Target: Pilus formation protein N-terminal domain-containing protein, from Vibrio: MNFLSKLILPICLVTFSALGGQTIEPTSVTLTYGDSSISAEIGKDKKFAIIRNNDDEKLEFSGSVTKEYTDYIVDVLVIKDSKSNQSSSELKTTILVTKEQFDTLILIGGTNSEMFNITLK
Starting nanobody, the first parent sequence: QVQLVESGGGLVQAGGSLRLSCAASGYTDSIYMMGWFRQAPGKEREGVAAMNFDNDEPLYADSVKGRFTISRDKGKNTVYLQMDSLKPEDTATYYCAATVYLPSGRLPQHWGQGTQVTVSS

Structure prediction before any mutation:
Amino acid sequence: MNFLSKLILPICLVTFSALGGQTIEPTSVTLTYGDSSISAEIGKDKKFAIIRNNDDEKLEFSGSVTKEYTDYIVDVLVIKDSKSNQSSSELKTTILVTKEQFDTLILIGGTNSEMFNITLK
Amino acid sequence: QVQLVESGGGLVQAGGSLRLSCAASGYTDSIYMMGWFRQAPGKEREGVAAMNFDNDEPLYADSVKGRFTISRDKGKNTVYLQMDSLKPEDTATYYCAATVYLPSGRLPQHWGQGTQVTVSS
């Protein structure tokens, strides 16, 4: 079940929270795709959103992070328009992330042979 | 409870090939995605390849496209990773991961224990 081959503590301590002790709550969500990544901060309303728009692509990464008991429910929407090959894709999914899975890559799907992963930090 | 068991790792010379297998057992839910991540000592874990079980779509990281092929057997909860033209840079522990459907519509991810792949120059 838990693949805490990470000694739970050292990596989490490296990602150190500044908030009043040893408790760590998620502060950002990173989308990893191809050789790229993009990170969005989680707001007080538990939502995140960020847009990358450059010559190669327009990518919208958004969603929410809701605590449920000891786990986190992460709703994800990725909309990607590739300008180089004139394609567009949409990925919408809901992922369950445990505390042991912080800082790990979570497979959320993909399109056009491209893998998308998230990391909850 | 889902258990993922990897096999097929080993030592191989550069330019060689290996085939990894990952079998899922003990689960009562449907699989959404199964695939591989890898982690070399002192480096962050990265995605390698994944299979979408809903539509049999293969997904790849850019670094392995054209050299690695992911496949599955119909009717089995097993994925295979054919690794050709192996390079020393492919040396890592390869972890199977699976994201499964729950009746609630949430998608928890499970990890295997990993299998070592060592590519000597």
Every structure and binding effect described here is a computed estimate, not a measurement, and would need experiments to confirm it. Residues are numbered sequentially along each chain shown.

Q: Does Y32F, a substitution in CDR1, hurt the binder's binding?

A: Yes, it is predicted to hurt binding, by a plain margin, so the parent sequence stays. In the parent, the side chain of binder Tyr32 hydrogen-bonds to the backbone of target Ile108. Phe32 keeps the aromatic ring but has no hydroxyl, so it cannot make that bond, which probably contributes to the loss. The model settles on no reliable placement for this variant, so its new contacts cannot be read.

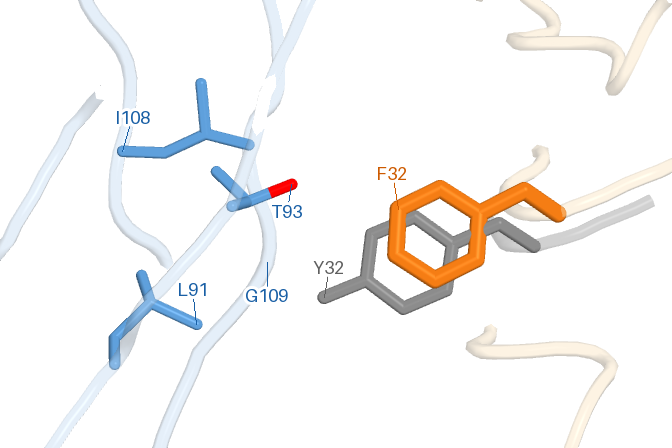
Y32F close-up, with the old side chain in gray, the new one in orange and the target's residues, including Ile108 and Gly109, in blue. Each close-up shows one of several predicted models, with close polar atoms joined by dashes; some don't hold up in repeat predictions, and the text doesn't count them.

Q: Does L59F, in CDR2, undermine what the parent sequence already does well against the target?

A: Yes, the prediction is that it undermines it badly, and the parent sequence is kept. Binder Leu59 packs against target Gly110, Ser113, Glu114 and Met115. Phenylalanine is also hydrophobic but larger, and the likely problem is that this site has little room for the extra bulk. The variant's pose is too uncertain to show where the ring would go.

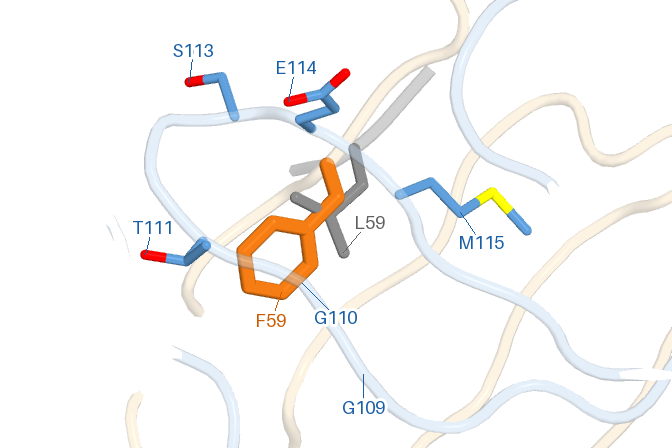
L59F close-up, with target residues Gly110, Ser113, Glu114 and Met115 among those drawn.

Q: Is it true, as my colleague thinks, that the R106D variant, changed in CDR3, binds the target more poorly than the parent sequence? I would value your opinion.

A: Yes, your colleague is right as far as the predictions go: binding is expected to be far weaker, and the parent sequence is unchanged. Binder Arg106 forms a salt bridge with target Glu68 and packs on target Ile73. Aspartate is shorter and negatively charged, so it would probably repel Glu68 where arginine attracts it. No trustworthy pose emerges for the variant.

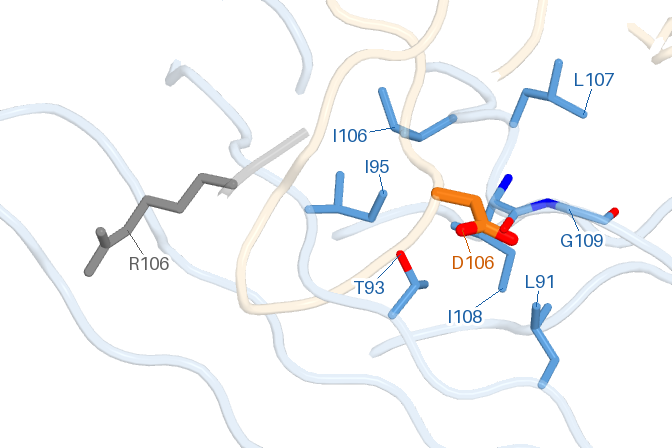
R106D laid onto the earlier design's pose, with target residues Leu107 and Ile108 among those drawn.

Q: Estimate whether Q109N, in CDR3, improves, impairs, or maintains binding.

A: It likely impairs binding, and the predicted drop is large, so the parent sequence remains. Binder Gln109 is busy: its side chain hydrogen-bonds to the backbone of target Leu105 and Leu107, it packs on target Ile106, and its own backbone bonds to target Gln101. Asparagine carries the same amide group on a shorter side chain, which may not reach the same partners. The model offers no dependable placement to check this against.

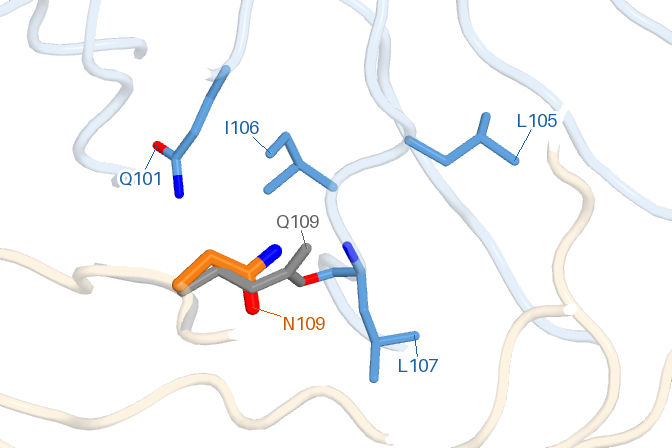
Q109N laid onto the earlier design's pose, with target residues Gln101, Leu105, Ile106 and Leu107.

Q: Does L107I, in CDR3, strengthen or weaken the complex with the target?

A: It is predicted to do neither, and the parent sequence is retained. Binder Leu107 packs on target Ile95 and pairs backbone to backbone with target Leu96. Ile107 instead packs on target Thr94, and neither earlier contact is seen. Elsewhere, binder Phe37 gains packing on target Met115, while binder Thr99 loses its hydrogen bond to the backbone of target Leu107. The two side chains are alike in size and hydrophobicity, and these gains and losses may roughly cancel.

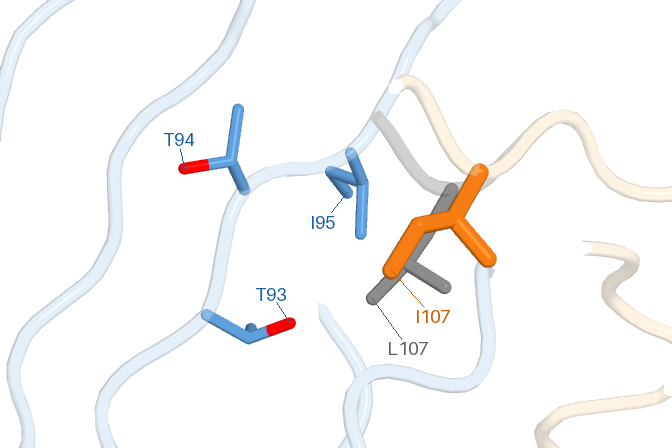
L107I close-up, with target residues Thr93, Thr94 and Ile95.

Q: Relative to the parent sequence, would N52D, in CDR2, be expected to raise or lower binding to the target?

A: Lower it, most likely, and by a large amount, so the parent sequence stands. Binder Asn52 has no steady contact with the target, so the contacts do not explain the drop. The substitution swaps a neutral side chain for a negatively charged one of similar size, which makes the added charge a reasonable suspect. The variant's pose is not reliable enough to say more.

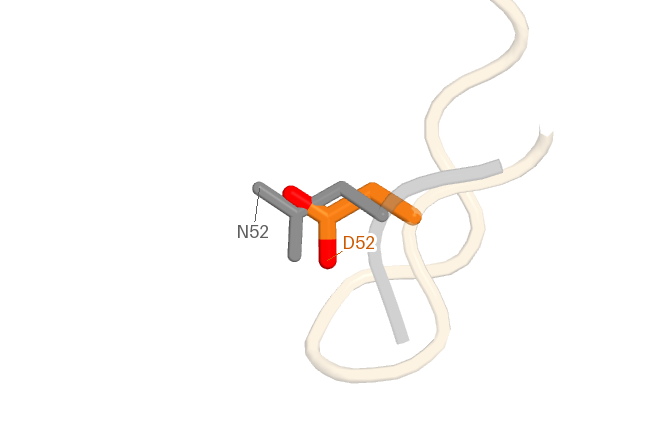
N52D close-up, where no target residue is close enough to be drawn.

Q: Does E57P, in CDR2, hurt the binder's binding?

A: Yes, the computed effect is a severe loss, and the parent sequence is not replaced. The side chain of binder Glu57 hydrogen-bonds to the backbone of target Asn112. Proline's side chain has no group that can form such a bond, which probably accounts for part of the loss. How the rest of the loop responds is unclear, because the model does not commit to a pose.

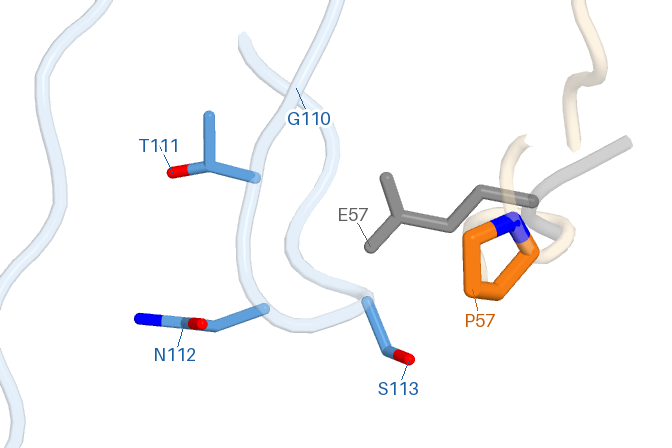
E57P close-up, with target residues Gly110, Thr111, Asn112 and Ser113.

Q: Does M33V, in CDR1, undermine what the parent sequence already does well against the target?

A: No, it is predicted to build on it, with a large gain, and the variant carrying Val33 becomes the new parent sequence. Binder Met33 packs on target Leu107 and Gly109, and Val33 keeps both contacts. The changes appear around it: binder Tyr32 now also packs on target Ile108 and Gly109, and binder Phe37 packs on target Met115. A smaller hydrophobic side chain may let these neighbors settle closer to the target.

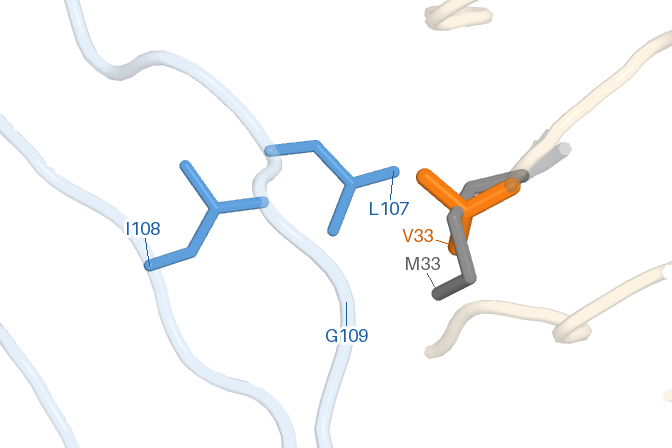
M33V close-up, with target residues Leu107, Ile108 and Gly109.

Q: Is it true, as my colleague thinks, that the D29S variant, changed in CDR1, binds the target more poorly than the parent sequence? I would value your opinion.

A: No, binding is predicted to be comparable, and the parent sequence with Val33 is kept. Neither Asp29 nor Ser29 makes a steady contact with the target. Losing a negative charge here seems to matter little, probably because the side chain takes no direct part in the interface.

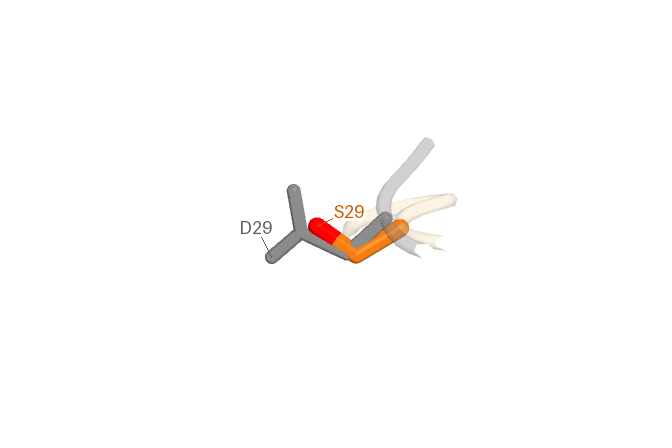
D29S close-up, where no target residue is close enough to be drawn.

Q: Estimate whether L107Y, in CDR3, improves, impairs, or maintains binding.

A: It likely impairs binding, with a large predicted loss, so the parent sequence holds. The contacts do not show why. Leu107 in the current parent packs on target Thr94 and Ile95 and pairs through its backbone with target Leu96, and Tyr107 is modelled making all the same contacts. The bulk of the aromatic ring may carry a cost that a contact description misses.

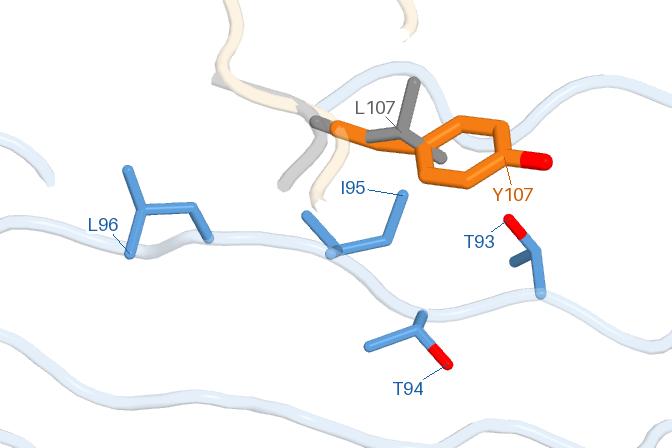
L107Y close-up, with target residues Thr93, Thr94, Ile95 and Leu96.

Q: Does P58A, in CDR2, strengthen or weaken the complex with the target?

A: It weakens it considerably, according to the prediction, and the parent sequence is unchanged. Binder Pro58 only grazes target Ser113, so lost contact is a poor explanation. Proline is more rigid than alanine, and it may help hold the loop that carries Glu57 and Leu59. With no settled pose for the variant, that remains a guess.

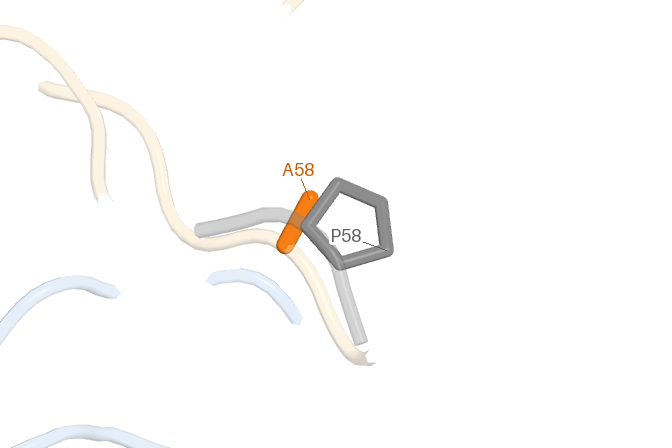
P58A laid onto the earlier design's pose, where no target residue is close enough to be drawn.

Q: Relative to the parent sequence, would P58N, also in CDR2, be expected to raise or lower binding to the target?

A: Lower it, most likely, and again by a large amount, so Pro58 stays in the parent sequence. Asparagine brings a polar side chain where alanine brought a small hydrophobic one, yet both are predicted to do badly. What they share is the loss of proline's rigidity, which fits the idea that its role is structural. This variant, too, lacks a pose worth interpreting.

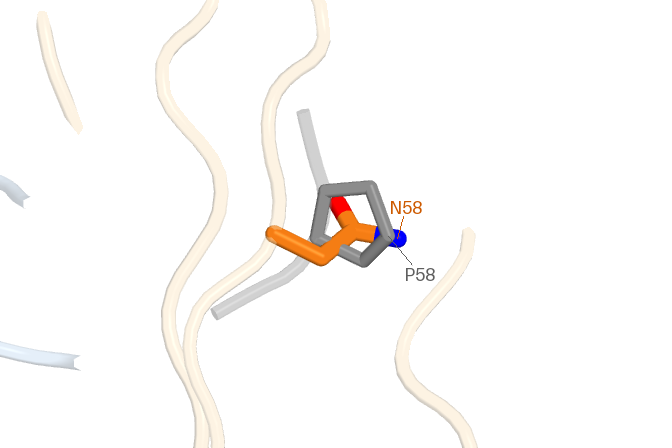
P58N laid onto the earlier design's pose, where no target residue is close enough to be drawn.

Q: Does V100R, in CDR3, hurt the binder's binding?

A: Yes, it is predicted to hurt binding greatly, and the parent sequence is retained. Binder Val100 makes no steady contact with the target, so the interface itself gives no reason. Arginine is much larger than valine and charged, and it may disturb the loop around it. The model cannot place the variant with confidence.

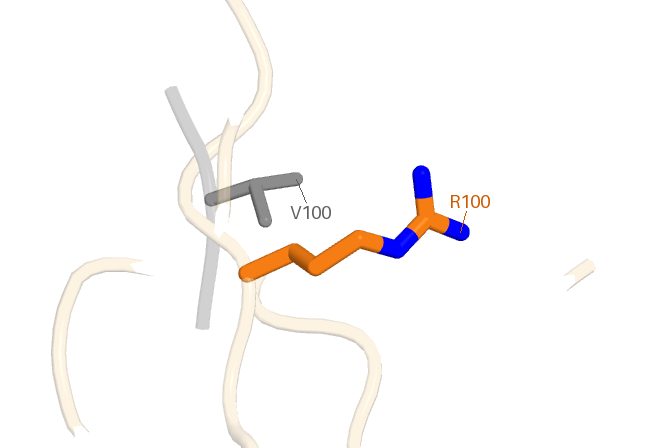
V100R close-up, where no target residue is close enough to be drawn.

Q: Does L59I, in CDR2, undermine what the parent sequence already does well against the target?

A: Yes, it is expected to undermine it severely, so Leu59 stays. Ile59 still packs on target Gly110, Ser113, Glu114 and Met115 but loses Gly109. Nearby, binder Phe37 and Ala50 lose their packing on target Met115, and binder Tyr60 loses its backbone pairing with target Ser113. A new backbone bond between binder Leu107 and target Thr94 does not make up for this. Isoleucine matches leucine in size but not in shape, which may be enough to upset a close fit.

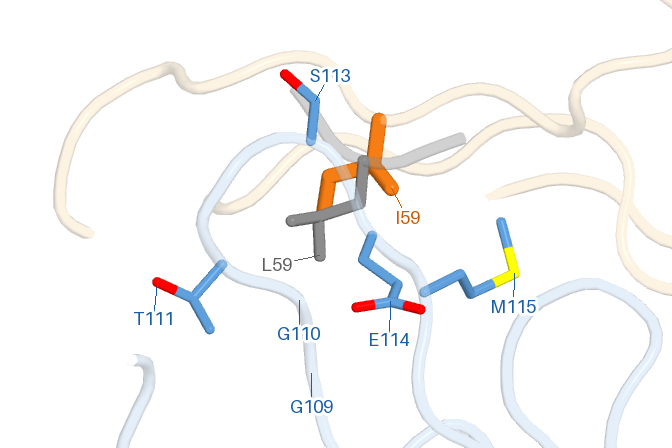
L59I close-up, with target residues Gly109, Gly110, Ser113, Glu114 and Met115 among those drawn.

Q: Is it true, as my colleague thinks, that the L107K variant, changed in CDR3, binds the target more poorly than the parent sequence? I would value your opinion.

A: No, it is predicted to bind more strongly, by a plain margin, and the variant with Val33 and Lys107 becomes the parent sequence. Lys107 keeps the packing on target Ile95 and the backbone pairing with target Leu96. Its side chain adds hydrogen bonds to target Thr93 and to the backbone of target Thr94, in place of leucine's packing on Thr94. Binder Tyr32 loses its packing on target Gly109. A long side chain with a polar end probably suits this spot because it can do both jobs.

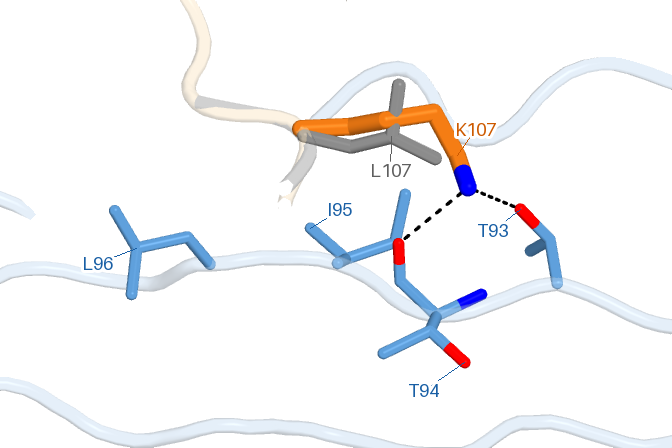
L107K close-up, with target residues Thr93, Thr94, Ile95 and Leu96.

Q: Estimate whether Y32L, in CDR1, improves, impairs, or maintains binding.

A: It likely impairs binding, with a large predicted loss, and the parent sequence is kept. Binder Tyr32 hydrogen-bonds to the backbone of target Ile108 and packs on the same residue. Leu32 manages only slight contact with target Thr93 and Ile108. Binder Asn52 gains a hydrogen bond to the backbone of target Gly110, but this does not rescue the variant. Leucine is hydrophobic but has neither the hydroxyl nor the ring, and both are probably missed.

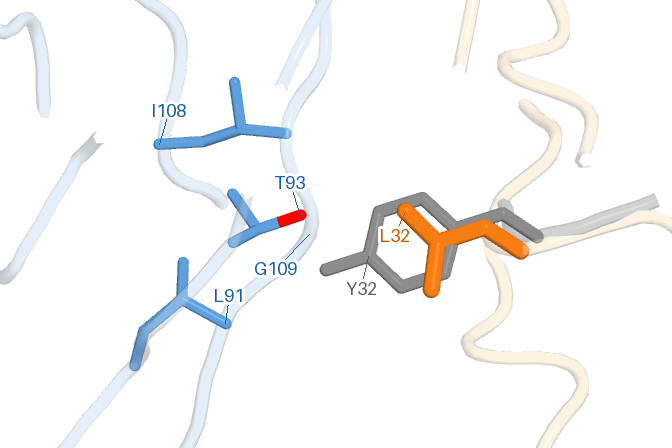
Y32L close-up, with target residues Leu91, Thr93, Ile108 and Gly109.

Q: Does Y32T, also in CDR1, strengthen or weaken the complex with the target?

A: It weakens it, with a large predicted drop, so the parent sequence keeps Tyr32. Threonine does have a hydroxyl, but on a much smaller side chain without a ring. A hydroxyl alone therefore seems not to be enough here, probably because it also needs tyrosine's size to reach and pack. The variant's own contacts are too uncertain to describe.

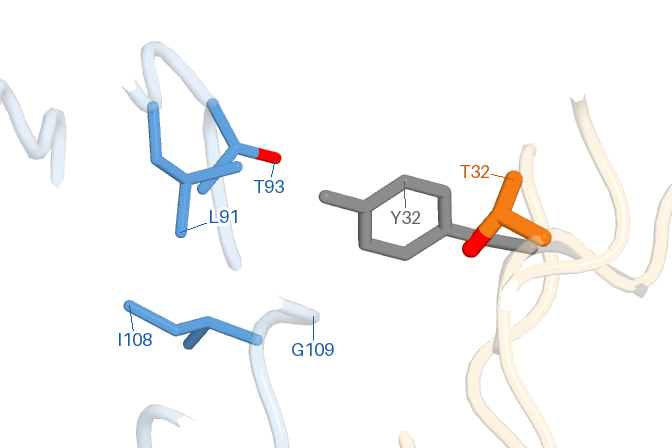
Y32T close-up, with target residues Leu91, Thr93, Ile108 and Gly109.

The best design overall carries M33V and L107K, and it is predicted to bind far more strongly than the starting nanobody: QVQLVESGGGLVQAGGSLRLSCAASGYTDSIYVMGWFRQAPGKEREGVAAMNFDNDEPLYADSVKGRFTISRDKGKNTVYLQMDSLKPEDTATYYCAATVYLPSGRKPQHWGQGTQVTVSS

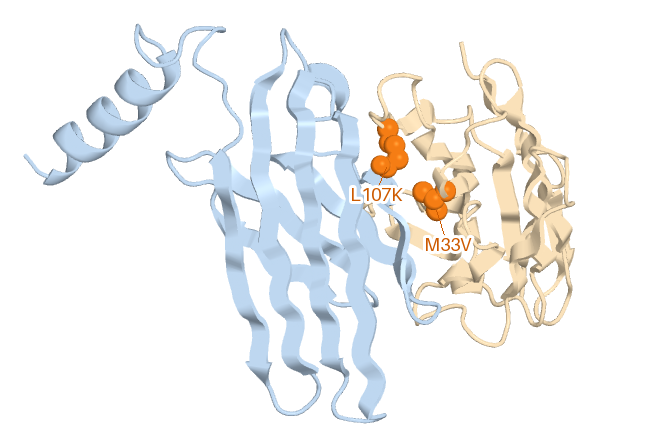
The whole final complex, with the target in pale blue, the binder in pale orange, and the side chains at positions 33 and 107 as orange spheres.

Q: What does this target want from a binder?

A: The predictions favor a hydrophobic center with well-placed polar contacts around it. In CDR1, position 32 calls for tyrosine, since phenylalanine, leucine and threonine each lack part of what it offers, and position 33 favors the compact valine over methionine. In CDR2, position 59 wants leucine itself: both the larger phenylalanine and the differently shaped isoleucine are predicted to cost a great deal. Glu57 is worth keeping for its hydrogen bonding to the target's backbone, and Pro58 probably for the shape of the loop.

In CDR3, position 106 suits a positive charge facing target Glu68, and position 109 suits glutamine, with its longer reach. Position 107 favors lysine, which combines packing with hydrogen bonds to the target's threonines; isoleucine merely matches leucine there, and tyrosine does much worse.

The things to avoid are a negative charge at position 106, extra bulk at position 59 and an aromatic ring at position 107. Distance from the target is no guarantee of freedom either. Asp29 tolerates serine, but N52D and V100R are both predicted to be very damaging, for reasons the contacts leave open.